# Editing an antibody Fv against a YabP/YqfC family sporulation protein

The target was a YabP/YqfC family sporulation protein from Candidatus Coproplasma.

Target sequence: MKLISKIIEELGGDEAHAFTVCPGQLAHFRGVKSVSELTAEKIVLICGKKIITCEGKNLTAAEYFQGDMTVSGNITGISIE

Starting heavy chain (HC) and light chain (LC), each numbered sequentially: VH: EVQLQQSGPELVKPGASVKMSCKASGYDPLLRYSHWVKQKPGQGLEWIGYIDMDDGKTKYNEKFKGKATLTSDKSSSTAYMELSSLTSEDSAVYYCARGGPLLYWGQGTLVTVSA VL: DIVMTQSPATLSVTPGDRVSLSCRASQSVGYALHWYRQKSHESPRLLIKYANQRLSGIPSRFSGSGSGSDFTLSINSVEPEDVGVYYCQNNQDLPLTFGSGTKLEIK

This is the structural model for those sequences.
Amino acid sequence: MKLISKIIEELGGDEAHAFTVCPGQLAHFRGVKSVSELTAEKIVLICGKKIITCEGKNLTAAEYFQGDMTVSGNITGISIE
Amino acid sequence: EVQLQQSGPELVKPGASVKMSCKASGYDPLLRYSHWVKQKPGQGLEWIGYIDMDDGKTKYNEKFKGKATLTSDKSSSTAYMELSSLTSEDSAVYYCARGGPLLYWGQGTLVTVSA
Amino acid sequence: DIVMTQSPATLSVTPGDRVSLSCRASQSVGYALHWYRQKSHESPRLLIKYANQRLSGIPSRFSGSGSGSDFTLSINSVEPEDVGVYYCQNNQDLPLTFGSGTKLEIK
């Protein structure tokens, strides 16, 4: 059993949000309710009460389905409000 | 190079059931969600549902609950759809498609329901 | 269910024309909107994902714009090979829904 997967499942309540970054490749975001901005430099995700901003270069939404967002590109920053 | 190969056309009688298949060749993380889409001749596209190839969970368009049953075999990367209690309204081409956006499409399976 | 309304239903054009195809959602889909083209007797083909991300292998004359509930697919110089039916698709909420399509044809 993967410890990290177990922790994420326990945090996966109605408003839990998690993300994983693989530097130089992608970032995956869980619990995304909507996307309010989608450009090559900035992607803004609405995750319930939290807003996650992903900044970088050549950003794309590789996949967004059923609350799971995968961002590809050169991510330079992630902020949470 | 991912390709989706669907099973061949079906000519069936009203009241019967049919089970069709969709096999993916190649590898792509986008192969996780397997969707099915109906298109009657000369008409638009109608989403039936999906199956998550990783855990087997399904979601259906309410319109197709009781009509369509989605199953899968993850080891062979094959998705299945069974249509039950067929009527002439079920005569259509049925596509499988994979991805969050529907990137990969099969060639379609023609189902003709005829007395 | 999110209703996707496309206009016009048919668009007859001359090669070289710039065209715009409209898609409206009955409620916001954010950026979760995809565009497909279906040529006669073929499977649909994904052209643009997430409103504005053109797929690899799709000619640069195709572009997508919009967000929320109003979307546009633009072709800046139509070629004869662009003939087909264009569908927009809601991918924000289940059930996934398609517009009724815009048929693009050459005069």

Every structure and outcome here was a computed prediction rather than a laboratory measurement.

## The heavy-chain loops facing target Glu63 and Phe65

Bearing the edit of HC glycine 99 to arginine, in CDR-H3, the binder was predicted to bind more strongly than the starting design. Glycine had only grazed target Glu63. Arginine lay against that glutamate, formed a salt bridge with it and hydrogen-bonded to the backbone of target Ala62. HC Pro101 also settled against target Glu63, while HC Leu30 eased away. A long side chain with a polar tip probably suited this acidic spot, and the edit was carried forward.

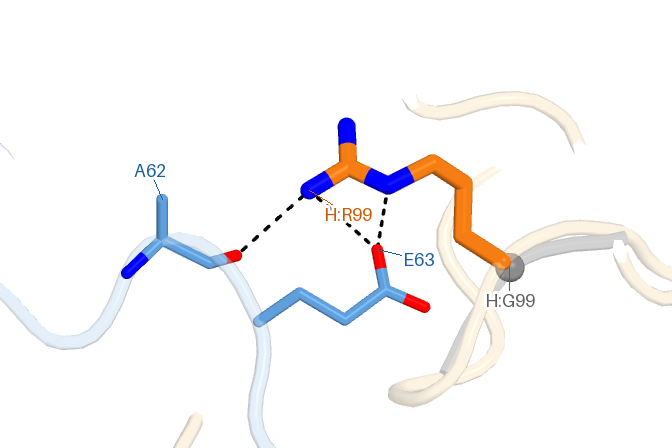
HC glycine 99 to arginine beside target Ala62 and Glu63, with the old side chain gray, the new one orange and target residues blue. Here and below, any dashes link polar atoms that lie close in one sampled model; the text goes by what most predictions agree on, which may be fewer bonds.

For the mutant taking HC tyrosine 33 to glutamate, in CDR-H1, predicted binding fell far below that of the best design so far. Tyrosine had rested against target Phe65, and the mutant could not be placed reliably on the target. A carboxylate was presumably a poor partner for a phenyl ring.

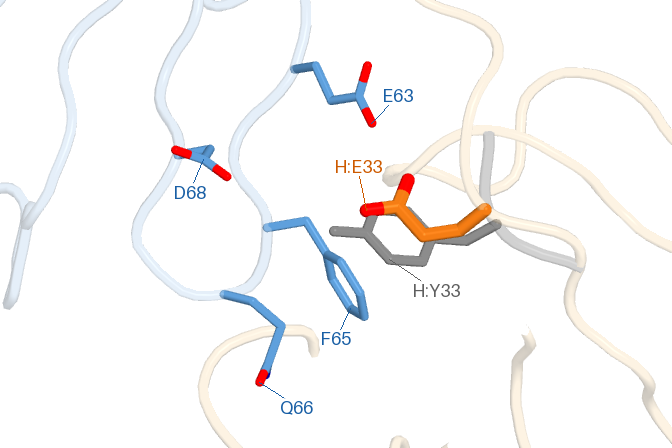
HC tyrosine 33 to glutamate, with target Glu63, Phe65, Gln66 and Asp68.

In terms of modelled binding, changing HC tyrosine 33 to valine made the binder far inferior to the best design so far. Again no dependable complex emerged. Valine was nonpolar but short, suggesting that the contact with target Phe65 needed more than hydrophobic character.

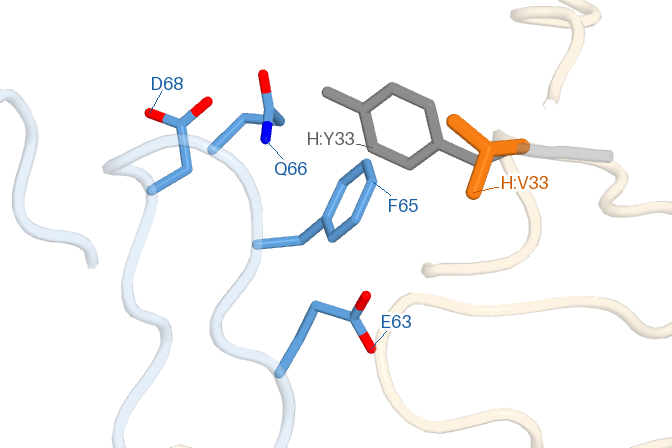
HC tyrosine 33 to valine, with target Glu63, Phe65, Gln66 and Asp68.

On changing HC glycine 100 to arginine, in CDR-H3, the computed affinity was much lower than that of the best design so far. Glycine had hydrogen-bonded to target Glu63 through its backbone, and the mutant had no trustworthy placement. Despite the nearby negative charge, there may have been no room for a side chain.

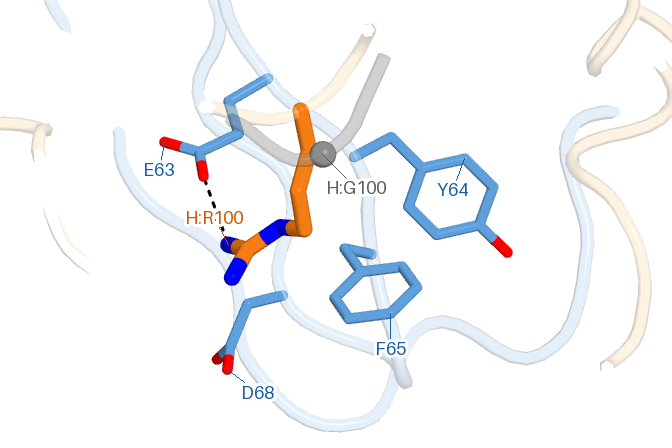
HC glycine 100 to arginine, with target Glu63, Tyr64, Phe65 and Asp68.

Carrying the edit of HC arginine 99 to alanine, the binder was expected to bind less strongly than the best design so far. Alanine only brushed target Glu63, giving up the packing, the salt bridge and the hydrogen bond to target Ala62. HC Leu30 returned to the glutamate, and LC Asn91 lost contact with target Phe65. Like glycine, alanine seemed too short, so arginine stayed.

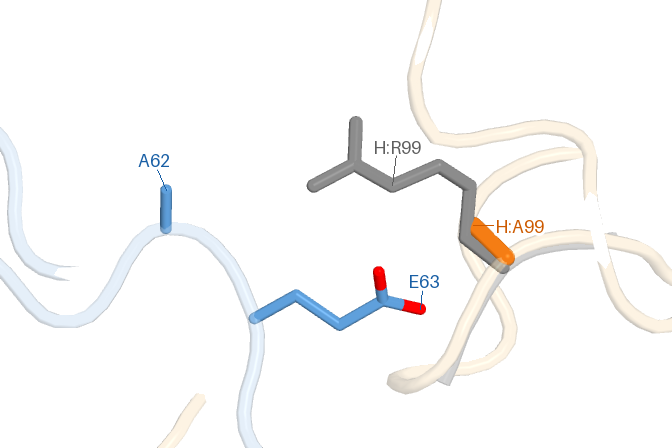
HC arginine 99 to alanine, with target Ala62 and Glu63.

## The light chain along the target's strands

For the mutant taking LC tyrosine 31 to methionine, in CDR-L1, predicted binding weakened relative to the best design so far. Tyrosine had lain along the target strand from Val35 to Leu38. Methionine kept most of that packing and added a backbone-to-backbone hydrogen bond with target Val35, but missed target Ser36. CDR-L2 gained contacts with target Leu38, while LC Lys49, HC Pro101 and LC Asn91 lost contacts with target Ala62, Glu63 and Phe65, respectively. Gains along one strand apparently did not repay losses along the other.

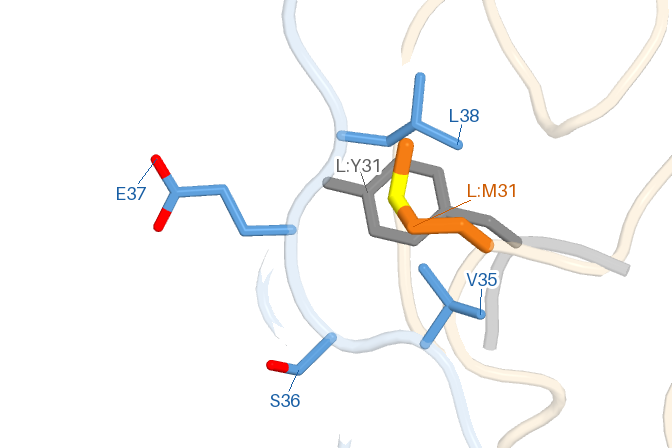
LC tyrosine 31 to methionine, with target Val35, Ser36, Glu37 and Leu38.

In modelled binding, changing LC asparagine 91 to glutamine, in CDR-L3, left the binder inferior to the best design so far. The longer amide still touched target Phe65 and added a hydrogen bond to the backbone of target Tyr64. However, LC Leu96 came off target Phe65 and HC Pro101 off target Glu63, so the extra length may have disturbed the surrounding packing.

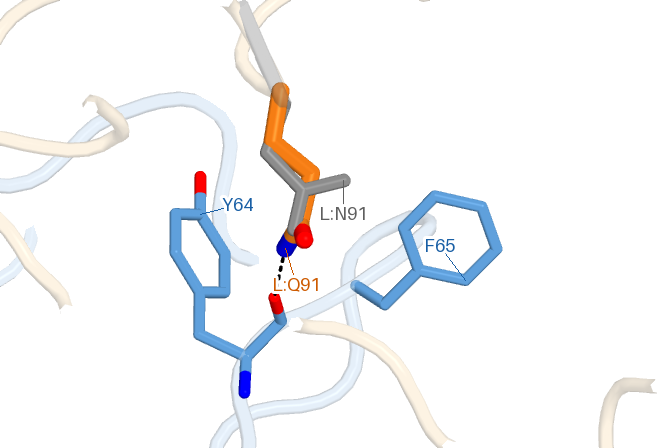
LC asparagine 91 to glutamine, with target Tyr64 and Phe65.

## The loops around target Ala62 to Phe65

After the edit of HC glycine 100 to leucine, computed affinity was far lower than for the best design so far. No reliable complex was obtained in which to check the backbone hydrogen bond to target Glu63. With charged and nonpolar replacements faring alike, the likely requirement was glycine's small size or its backbone freedom.

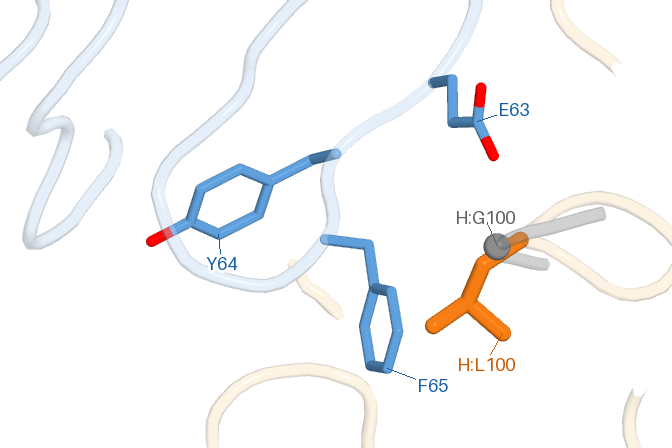
HC glycine 100 to leucine, with target Glu63, Tyr64 and Phe65.

Bearing the edit of HC tyrosine 33 to leucine, the binder was predicted to bind much less strongly than the best design so far. Its position on the target was uncertain too. Even a larger aliphatic group did not substitute for tyrosine, which pointed to a need for a ring against target Phe65.

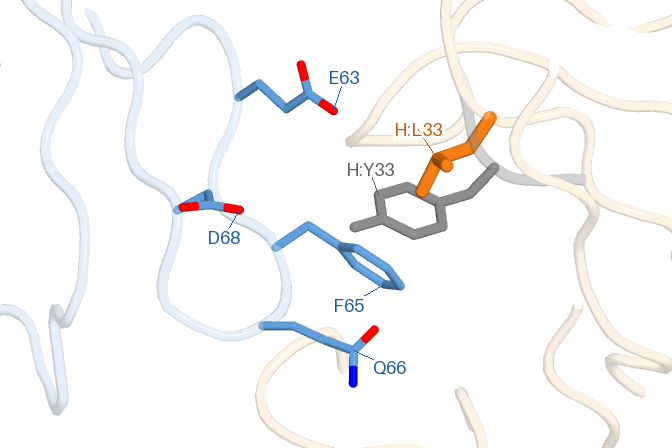
HC tyrosine 33 to leucine, with target Glu63, Phe65, Gln66 and Asp68.

For the mutant taking HC leucine 30 to phenylalanine, in CDR-H1, predicted binding strength grew beyond that of the best design so far. Leucine had been skimming target Ala62 and Glu63, whereas phenylalanine packed against both and reached target Thr70. HC Pro101 lost its packing against target Glu63, and LC Lys49 a hydrogen bond to the backbone of target Ala61. The broad ring probably covered the strand surface well enough to outweigh these losses, and it was kept alongside HC Arg99.

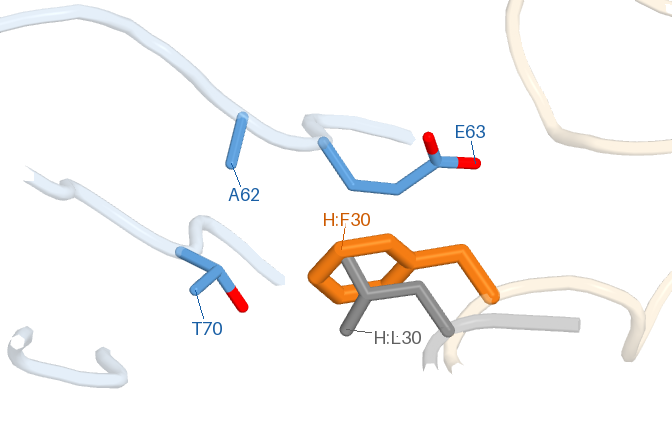
HC leucine 30 to phenylalanine, with target Ala62, Glu63 and Thr70.

As for expected binding, changing LC leucine 96 to alanine, in CDR-L3, left the binder on par with the best design so far. Leucine had touched target Phe65, while alanine made no lasting contact with the target. That packing appeared dispensable, but the edit was not adopted.

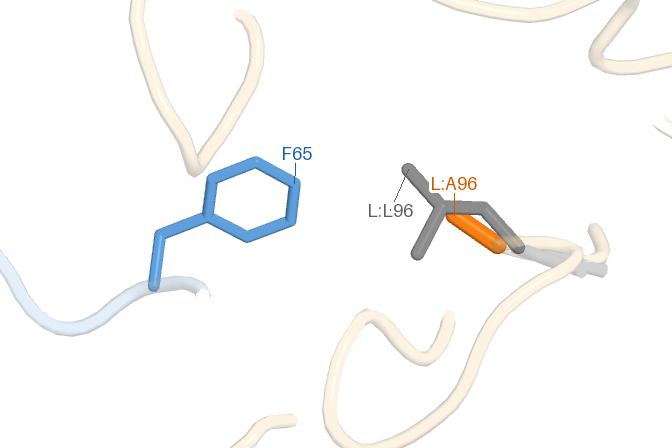
LC leucine 96 to alanine, with target Phe65.

With the edit of HC phenylalanine 30 to isoleucine, computed affinity was much lower than for the best design so far. Isoleucine held on to target Thr70 but lost target Ala62 and Glu63. HC Arg99 also stopped packing against that glutamate, and LC Tyr31 withdrew from target Val35 and Ser36. Like leucine, this branched side chain seemed unable to span the patch covered by the ring.

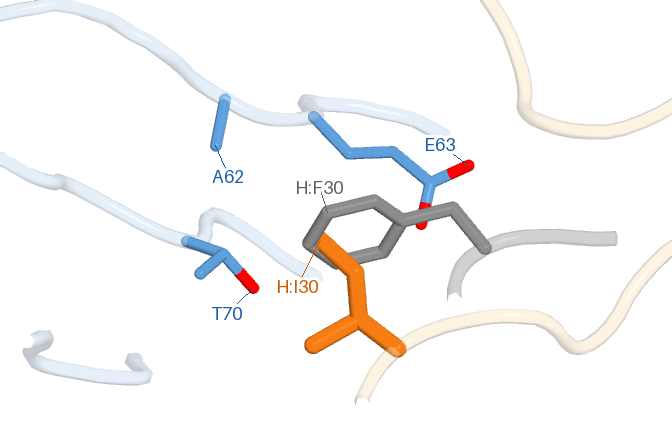
HC phenylalanine 30 to isoleucine, with target Ala62, Glu63 and Thr70.

Carrying the edit of HC arginine 99 to phenylalanine, the binder was modelled as binding far less strongly than the best design so far. The ring still lay against target Glu63, but the salt bridge and the hydrogen bond to target Ala62 were gone, although LC Lys49 regained its bond to target Ala61. A wholly nonpolar ring may have left the carboxylate short of polar partners.

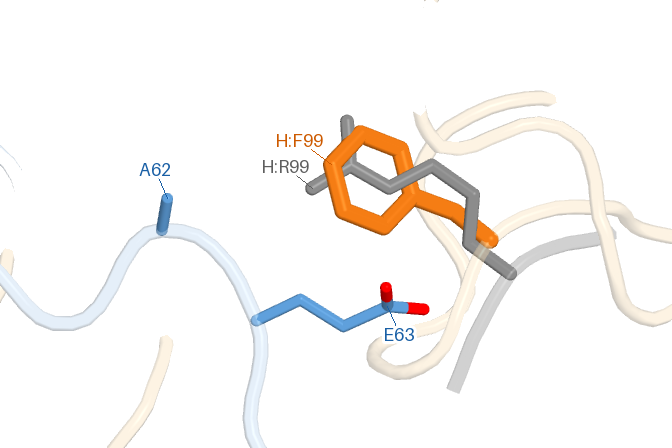
HC arginine 99 to phenylalanine, with target Ala62 and Glu63.

For the mutant taking HC proline 101 to serine, in CDR-H3, predicted binding strengthened over the best design so far. Proline had by then only a glancing contact with target Glu63. Serine hydrogen-bonded to it through both backbone and side chain, and LC Gln92 gained a hydrogen bond to target Tyr64. The benefit plausibly came from offering the carboxylate a backbone NH and a hydroxyl, both of which proline lacked. This edit was carried forward.

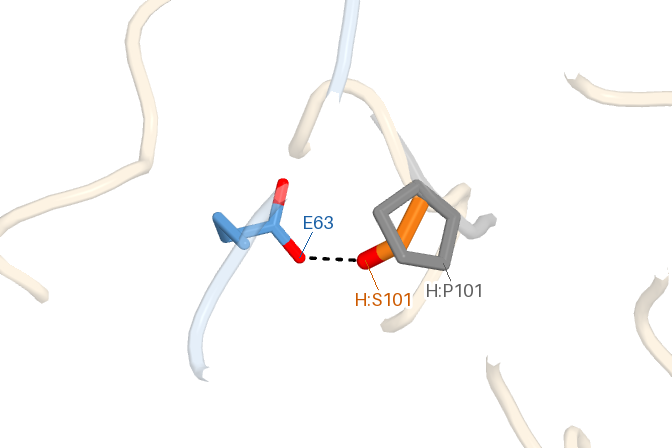
HC proline 101 to serine, with target Glu63.

## The contacts at target Tyr64 and Glu63

In terms of modelled binding, changing LC asparagine 91 to tyrosine made the binder far inferior to the best design so far. Tyrosine kept the contact with target Phe65, pressed against target Tyr64 and hydrogen-bonded to its backbone. LC Lys49 and LC Tyr50 gained contacts too, but target Tyr64 lost its packing with LC Ala32 and its hydrogen bond with LC Gln92. As with glutamine, a larger residue seemed to displace its neighbours.

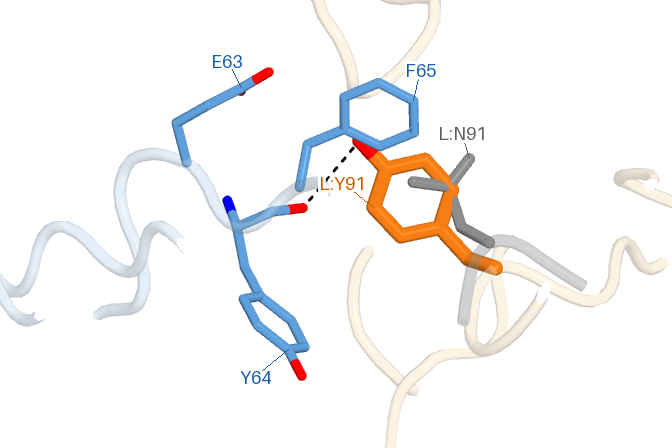
LC asparagine 91 to tyrosine, with target Glu63, Tyr64 and Phe65.

After the edit of LC alanine 32 to isoleucine, in CDR-L1, computed affinity was about the same as for the best design so far. Isoleucine stayed against target Tyr64 and also reached target Val35. Meanwhile HC Arg32 lost a salt bridge with target Asp68, LC Asn91 left target Phe65, and LC Gln92 lost its bond to target Tyr64. The changes perhaps cancelled, and alanine was retained.

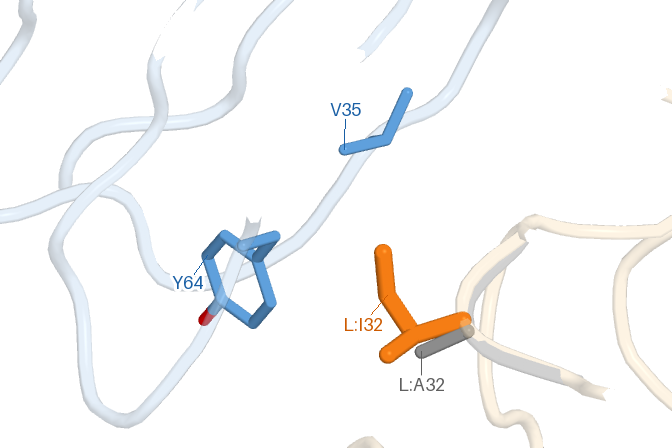
LC alanine 32 to isoleucine, with target Val35 and Tyr64.

Bearing the edit of HC arginine 99 to tyrosine, the binder was predicted to bind about as strongly as the best design so far. Tyrosine packed against target Glu63 without the salt bridge, and HC Arg32 lost its own bridge to target Asp68. The contacts did not explain why this was tolerated when phenylalanine was not. The tyrosine hydroxyl or the newly present HC Ser101 might have compensated, but no mutant separated these possibilities. Arginine stayed.

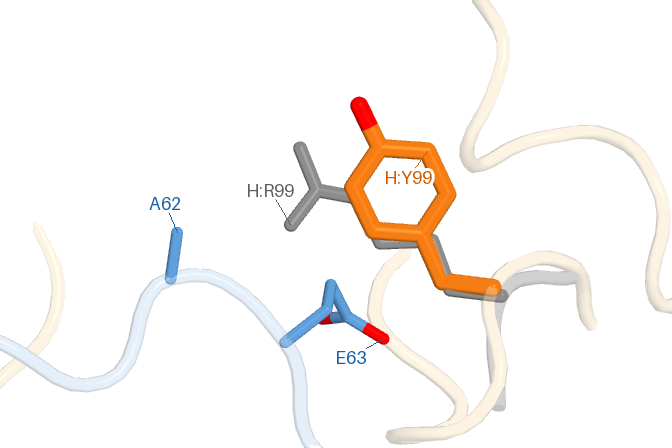
HC arginine 99 to tyrosine, with target Ala62 and Glu63.

## The whole interface

The best design overall combined three HC edits: glycine 99 to arginine, leucine 30 to phenylalanine and proline 101 to serine. Its interface was modelled with confidence, and its predicted binding was far better than that of the starting design.

Final sequence: VH: EVQLQQSGPELVKPGASVKMSCKASGYDPFLRYSHWVKQKPGQGLEWIGYIDMDDGKTKYNEKFKGKATLTSDKSSSTAYMELSSLTSEDSAVYYCARRGSLLYWGQGTLVTVSA VL: DIVMTQSPATLSVTPGDRVSLSCRASQSVGYALHWYRQKSHESPRLLIKYANQRLSGIPSRFSGSGSGSDFTLSINSVEPEDVGVYYCQNNQDLPLTFGSGTKLEIK

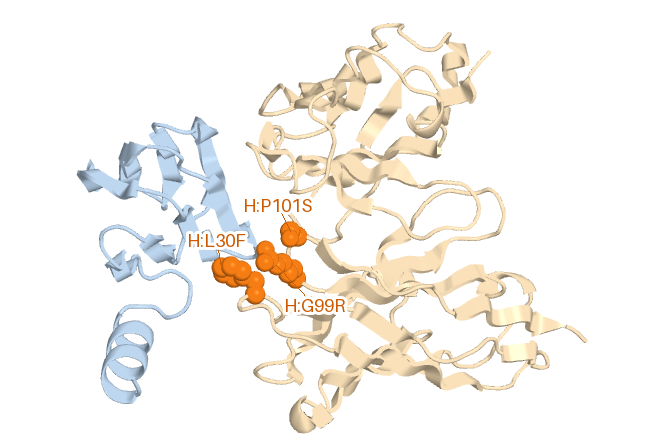
The final complex, with the target pale blue, the binder pale orange and the side chains that differ from the start as orange spheres.

The predictions favored a binder gathered around the target strand from Ala62 to Phe65. At target Glu63 they preferred a long, polar-tipped residue at HC 99 (arginine, though tyrosine matched it alongside HC Ser101), glycine at HC 100 and a small hydrogen-bond donor at HC 101. They also favored aromatic rings on the strand surfaces: phenylalanine at HC 30 over target Ala62, Glu63 and Thr70, tyrosine at HC 33 against target Phe65, and tyrosine at LC 31 along target Val35 to Leu38. LC 32 and LC 96 each tolerated the one replacement tried.

The predictions argued against giving up those rings, putting bulk at HC 100, enlarging LC Asn91, or using a short or wholly nonpolar residue at HC 99. A new hydrogen bond alone was no assurance of improvement when neighbouring contacts were lost with it.